# A minibinder against an Mth938-like domain

An arginine projected from a helix at the centre of this site, between an exposed strand edge and a patch of hydrophobic side chains. The target was an Mth938-like domain-containing protein from Alphaproteobacteria, and the binder had 63 residues. All structures and binding effects were predicted by computer, with nothing measured at the bench.

Target sequence: MDMTPLIPAGRQIVESYGHRRFRVSGTLHEGSVLVFPDRTLAWPVAEAAGANPENLLTVSEAGRAGAIELLLLGCGLKMTLVPSSLRAALREAGVVIEPMDTGAACRTYNVLMAEGRRVAAALVAVE

Starting binder: GPDDEGENVITPEELRQAREFFRELIPEIPDPEKAIAFLAAMGVRDPESAEARYRAAARLLEQ

Backbone model:
Amino acid sequence: MDMTPLIPAGRQIVESYGHRRFRVSGTLHEGSVLVFPDRTLAWPVAEAAGANPENLLTVSEAGRAGAIELLLLGCGLKMTLVPSSLRAALREAGVVIEPMDTGAACRTYNVLMAEGRRVAAALVAVE
Amino acid sequence: GPDDEGENVITPEELRQAREFFRELIPEIPDPEKAIAFLAAMGVRDPESAEARYRAAARLLEQ
Repeated sequence: MDMTPLIPAGRQIVESYGHRRFRVSGTLHEGSVLVFPDRTLAWPVAEAAGANPENLLTVSEAGRAGAIELLLLGCGLKMTLVPSSLRAALREAGVVIEPMDTGAACRTYNVLMAEGRRVAAALVAVE
Repeated sequence: GPDDEGENVITPEELRQAREFFRELIPEIPDPEKAIAFLAAMGVRDPESAEARYRAAARLLEQ
């Protein structure tokens, strides 16, 4: 099954990060964000340990809809552990989660998005 | 711009170079450990993040 879906016009690309902000496709976002192929949402999570199935529900919904298959978790300055319960909840929605530092997540998201892959990013803000 | 002053900017040129790397180079590296080390050298400083980035790319590139 190759069927990587085409992304609608207006694909989200992370242009910069730092000072607790992200610039995504020309729009400045304060604090942590969820970046989907077609939109960026505020994410009320100050640190990676706060990620849970409830505050990632929009990611699970996107997974069940077939819109994404991979979530990059930008954990802040360094990677942190993803609890097995969160990994299992996302897998139930067809989403694999890969943790990494926030900078790596921004860059990897951009490459995969530019390649037309079904990817989202949950990005913890950094200084 | 002034809003980006002092931030980590991801330039269009960096993105273009990273895309070429992902398309042309990483699939030709047969050893996952060498691919991870190469990603670390390309600016992913945390080795665990480099491994995660490699696995994310490999998963999608091998579909």

That arginine was the target's Arg107. The starting binder laid a short strand beside it and approached the neighbouring surface mainly with its first and third helices. Each step mutated the best design so far, the incumbent, and was compared with it.

## The strand pairing and helix 3

Step 1 combined p.Asn8His with p.Ala56Glu, and the variant ranked lower. The binder's Asn8 had hydrogen-bonded to the backbone of the target's Tyr17 through both main chain and side chain. Ala56 had grazed the target's Leu70, Leu72 and Glu98, plausibly a poor setting for an acid. The variant could not be placed reliably, and neither mutation could be singled out.

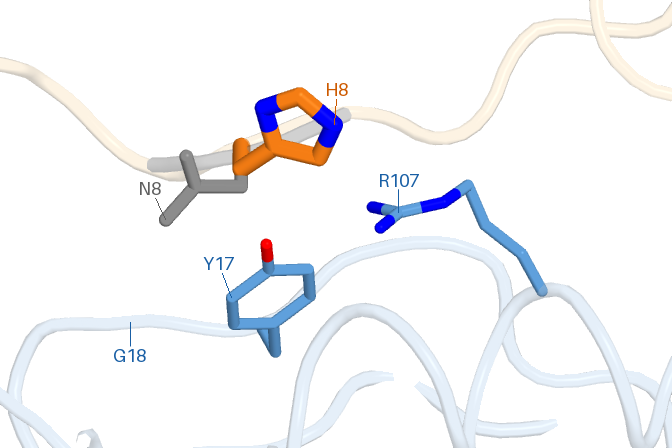
Position 8 in p.Asn8His, with the old side chain gray, the new one orange and the target's Tyr17, Gly18 and Arg107 blue. Throughout, dashed lines are the polar contacts of just the one model drawn; the text goes by what most predictions agree on, which may be fewer bonds.

In step 2, p.Glu48Asp and p.Arg55Val together underperformed in silico. On helix 3, Glu48 had rested against the target's Met79, and Arg55 had formed a salt bridge with its Glu98. Aspartate has less reach and valine no charge, so either may have cost a contact, but the binding mode was uncertain.

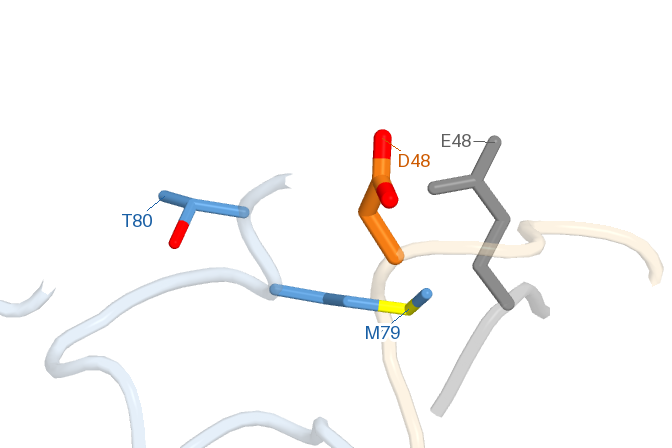
The p.Glu48Asp variant laid onto the earlier pose, with target Met79 and Thr80.

Step 3 tested p.Asn8His alone and gave a predicted loss. No dependable complex emerged. The starting arrangement may have relied on the bond from asparagine's side chain to the backbone of the target's Tyr17.

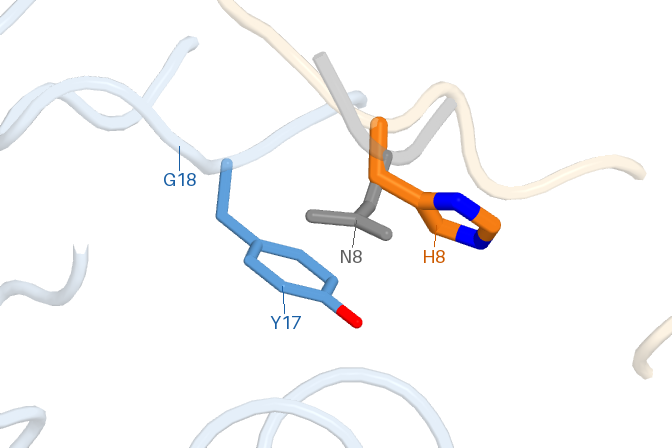
The p.Asn8His site beside target Tyr17 and Gly18.

With p.Asn8Tyr and p.Ala52Glu, step 4 was expected to yield a weaker binder. Tyrosine removed the same amide, while glutamate put a charge where Ala52 had skimmed the target's Glu98, Pro99 and Met100. Repulsion from Glu98 was conceivable, though the placement was too doubtful to show it.

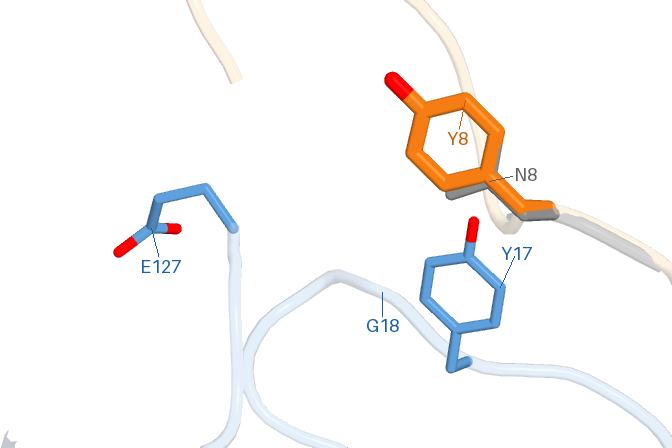
The p.Asn8Tyr site with target Tyr17, Gly18 and Glu127.

Step 5, p.Ile10Thr with p.Leu60Trp, was predicted to impair binding. The strand residue Ile10 had paired with the backbone of the target's Glu15 and nestled against Tyr17, Cys106 and Arg107. Leu60 had lain against the target's Glu69, Leu70, Leu112 and Arg117. One hydrophobic side chain became smaller and polar, the other much bulkier, and no trustworthy structure distinguished their effects.

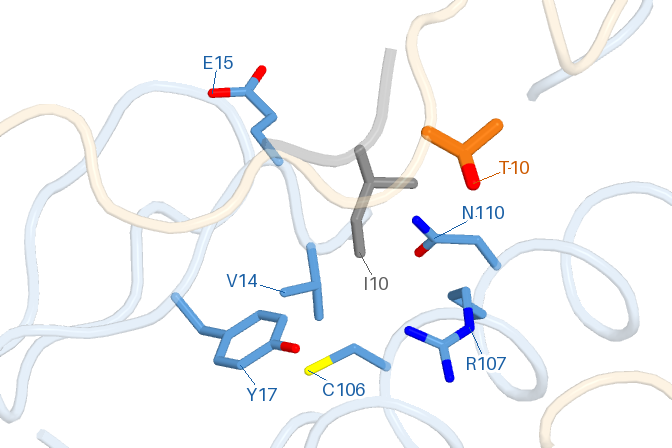
The p.Ile10Thr site among target Val14, Glu15, Tyr17, Cys106, Arg107 and Asn110.

Step 6 introduced p.Arg53Thr and ranked about level. Arg53 had leaned on and hydrogen-bonded to the target's Thr108, whereas threonine only brushed Met100, Ala104 and Thr108. The binder's Asp4 also stopped resting on the target's Arg23. These contacts were apparently dispensable, and the incumbent stayed.

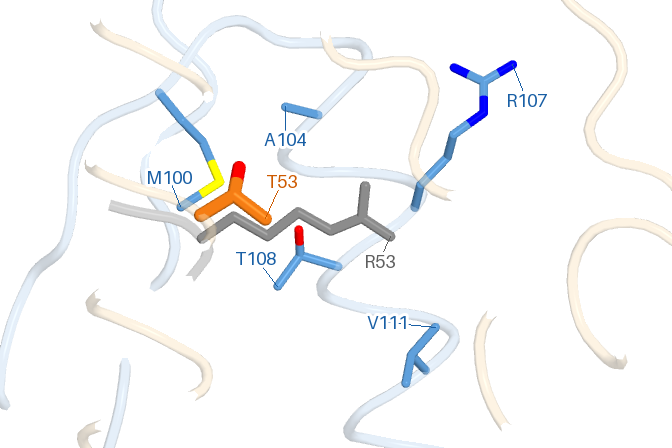
The p.Arg53Thr site with target Met100, Ala104, Arg107, Thr108 and Val111.

In step 7, p.Leu60Ile and p.Gln63Asn left predicted binding essentially unchanged. Leu60's packing disappeared, as did Gln63's hydrogen bond to the target's Glu69, and the binder shifted. Neither replacement kept a persistent contact, suggesting that the C-terminal end was not an essential anchor. The pair was not kept.

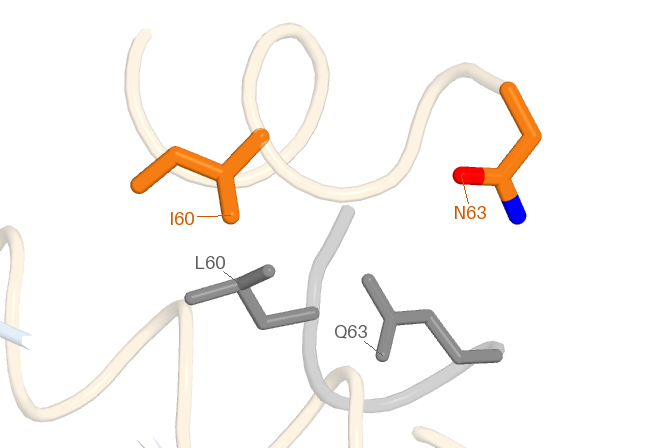
The p.Leu60Ile and p.Gln63Asn sites, with the old binder laid onto the new pose and no target residue near enough to draw.

Step 8 paired p.Ile10Met with p.Gln63Tyr and underperformed in silico. A flexible chain replaced the branched one beside the target's Cys106, and an aromatic ring replaced the terminal amide that had bonded to its Glu69. The resulting complex was too uncertain to explain the loss.

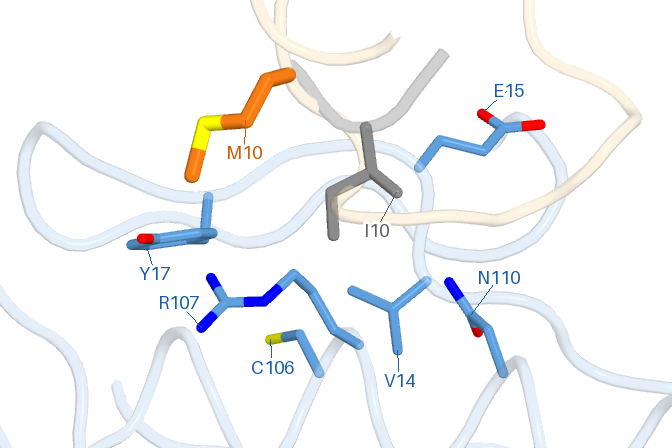
The p.Ile10Met site among target Val14, Glu15, Tyr17, Cys106, Arg107 and Asn110.

## Around the target's central helix

Step 9 combined p.Asn8His with p.Gly43Leu and produced a predicted gain. Gly43, in helix 2, had made no lasting contact, but leucine lay against the target's Arg107 and Thr108. His8 retained main-chain pairing and packing with the target's Tyr17, without asparagine's side-chain bond. As the binder shifted, its Glu7 settled on Ser16, its Arg45 on Arg107, and its Arg53 bonded to the backbone of Pro99, while its Asp4 left the target's Arg23.

Because histidine alone had ranked lower, the gain pointed to leucine, at least alongside His8. Its added hydrophobic surface probably supported the new arrangement. Both mutations entered the incumbent.

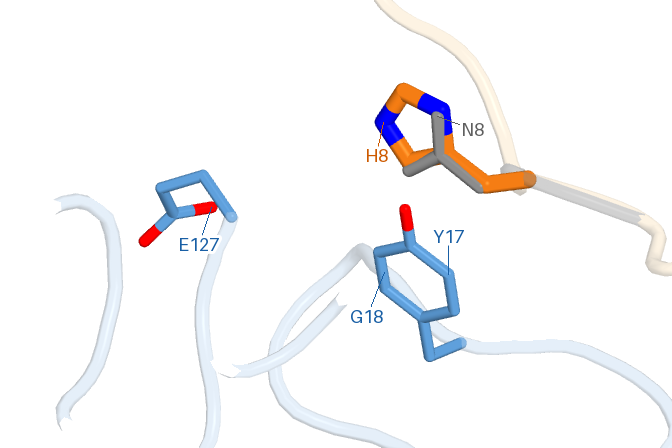
The p.Asn8His site with target Tyr17, Gly18 and Glu127.

In step 10, p.Leu15His with p.Leu39Ile ranked lower. Leu15 in helix 1 had covered the target's Asn110 and Val111, and Leu39 in helix 2 had also met Val111. A polar ring or altered branching could have disturbed this hydrophobic cluster, although the model offered no reliable placement to check.

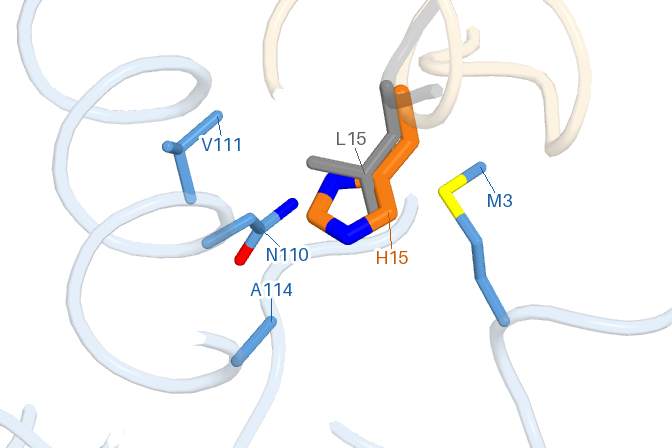
The p.Leu15His site with target Met3, Asn110, Val111 and Ala114.

Step 11, p.Pro12Ala with p.Arg45Asp, was predicted to improve binding. The binder's loop residue Arg45 had pressed its positive charge against the target's Arg107. Aspartate formed a salt bridge there and a hydrogen bond to Tyr17, despite lying near the acidic Asp101. In helix 1, Ala12 met the target's Met1, Asp2 and Met3, where proline had held no stable contact, and Leu15 gained the target's Leu6. Charge reversal was an appealing explanation, but it was not isolated. Both mutations were carried forward.

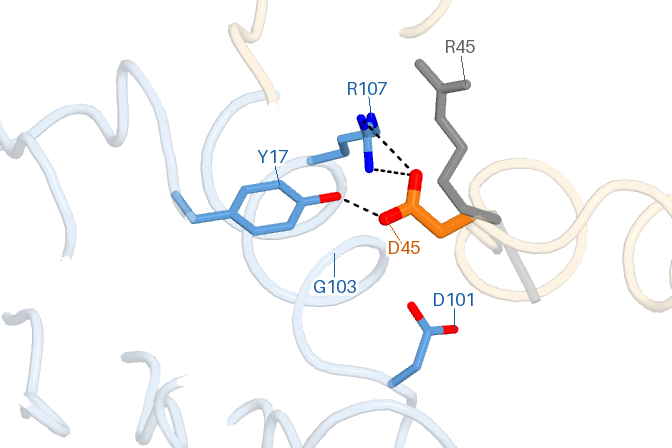
The p.Arg45Asp site with target Tyr17, Asp101, Gly103 and Arg107.

Step 12 made the single mutation p.Val44Ser and brought a large predicted gain. In the incumbent, this loop valine had only glanced off the target's Asp101 and Ala104. Serine hydrogen-bonded to Asp101, and the backbone of the binder's Leu43 gained a bond to the target's Arg107. A small hydroxyl seemingly suited the carboxylate better than a hydrophobic branch did, and may have let the loop settle. This variant became the incumbent.

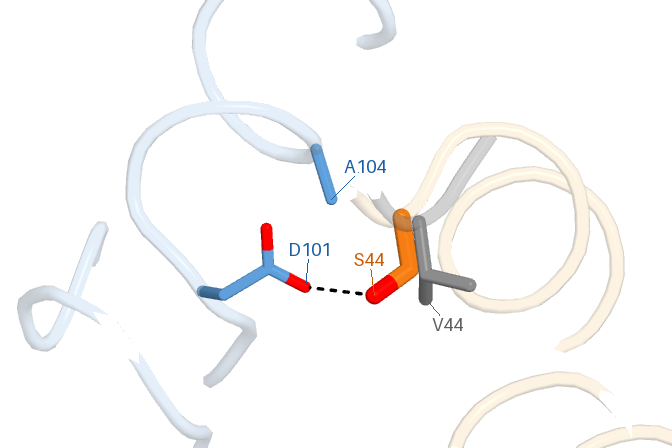
The p.Val44Ser site beside target Asp101 and Ala104.

## The N-terminal segment and helices 1 and 2

Step 13 brought p.Glu7Asp and p.Ile10Phe, with no appreciable change in rank. Loop position 7 traded the target's Ser16 for packing on Tyr17 and Gly18, a hydrogen bond to His19 and a salt bridge with Arg21. Phe10 preserved isoleucine's contacts and added packing on the target's Glu15 and Ser16. The binder's Asp3 and Asp4 also gained contacts, yet the richer interface brought no advantage and the incumbent stood.

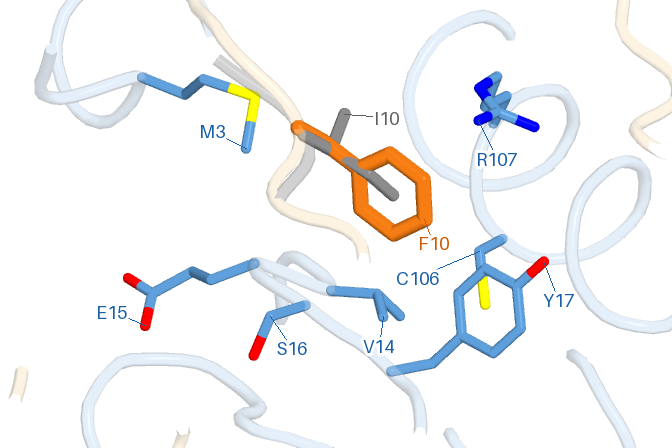
The p.Ile10Phe site with target Met3, Val14, Glu15, Ser16, Tyr17, Cys106 and Arg107.

Step 14, p.Ala18Gly, was neutral in silico. Both residues in helix 1 only grazed the target's Val111, so the methyl group probably contributed little. The binder's Leu39 and Leu43 picked up the target's Thr108, but the mutation was not retained.

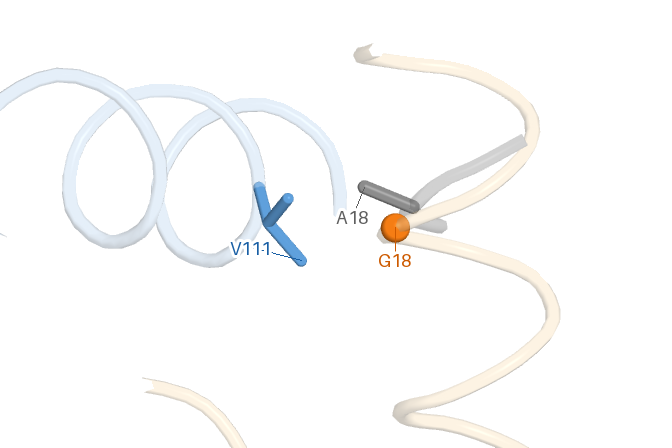
The p.Ala18Gly site beside target Val111.

For step 15, p.Glu5Asn and p.Pro32Leu gave neither a predicted gain nor a loss. Loop position 5 bonded to the target's His19 through its backbone, which asparagine preserved. Leu32 in helix 2 reached the target's Arg117, where proline had lacked a consistent partner, and Ala12 touched the target's Met1. These peripheral additions did not displace the incumbent.

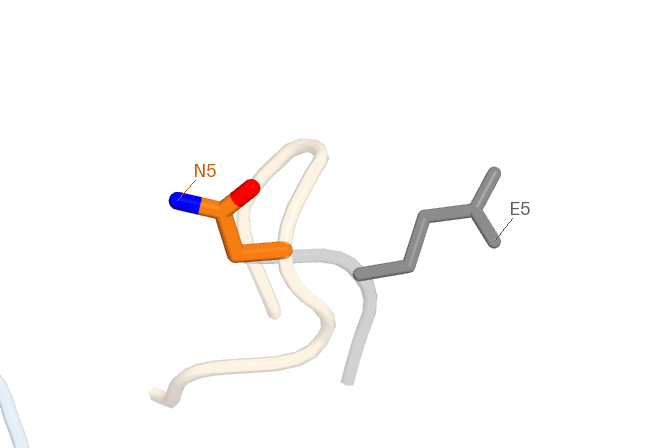
The p.Glu5Asn site, with no target residue close enough to draw.

Step 16 joined p.Ile10Leu to p.Leu39Ala and ranked far lower. Leu10 kept the strand pairing but lost contact with the target's Tyr17. Ala39 gave up the target's Val111 and merely skimmed Thr108. The binder's Ile36 moved from Leu112 to Glu98, and its Phe22 lost Glu115. Hydrophobic packing had apparently loosened on both sides of the target's helix, though the mutations' shares remained unresolved.

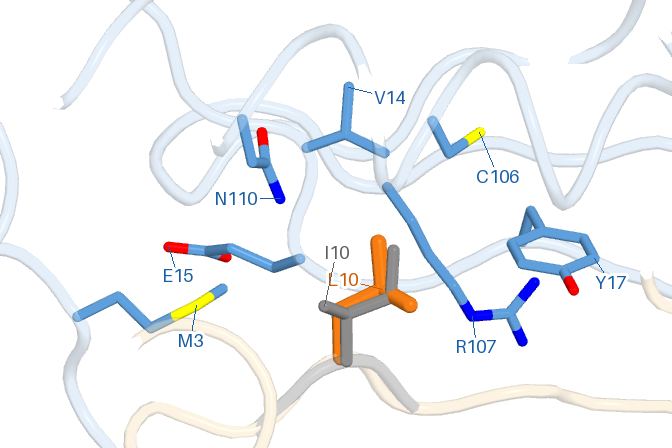
The p.Ile10Leu site with target Met3, Val14, Glu15, Tyr17, Cys106, Arg107 and Asn110.

## The whole interface

The best design came from step 12 and carried p.Asn8His, p.Pro12Ala, p.Gly43Leu, p.Val44Ser and p.Arg45Asp. It ranked far above the start, with a confidently modelled interface.

Final binder: GPDDEGEHVITAEELRQAREFFRELIPEIPDPEKAIAFLAAMLSDDPESAEARYRAAARLLEQ

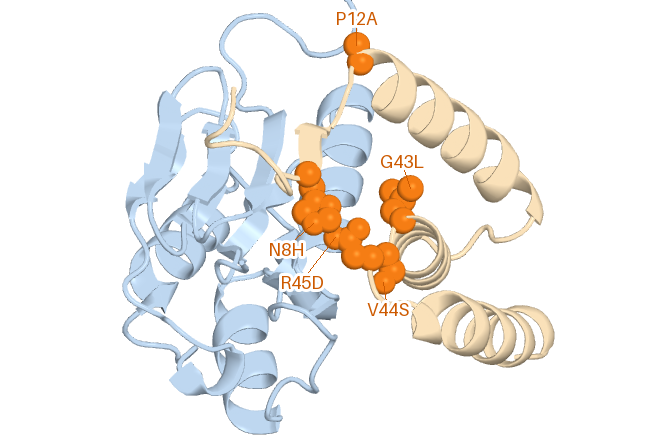
The final complex, with the target pale blue, the binder pale orange and the mutated side chains as orange spheres.

The predictions favored surrounding the target's Arg107 with acids at binder positions 14 and 45 and with hydrophobic side chains at 10 and 43. Their clearest single preference was serine over valine at 44, facing the target's Asp101. Binder positions 8 and 10 paired through their backbones with the target's Tyr17 and Glu15. Isoleucine served at 10, and phenylalanine was tolerated alongside Asp7.

The favored model also covered the target's Val111 and Leu112 with the binder's Leu15, Phe22, Ile36 and Leu39, while the binder's Arg19 and Arg23 formed salt bridges with the target's Glu115. Extra peripheral contacts offered little. On the evidence of paired mutations, the predictions argued against a positive charge at 45 and against shrinking or adding polarity to the hydrophobic residues at 10, 15 and 39. They also disfavored replacing Asn8 without compensating support elsewhere.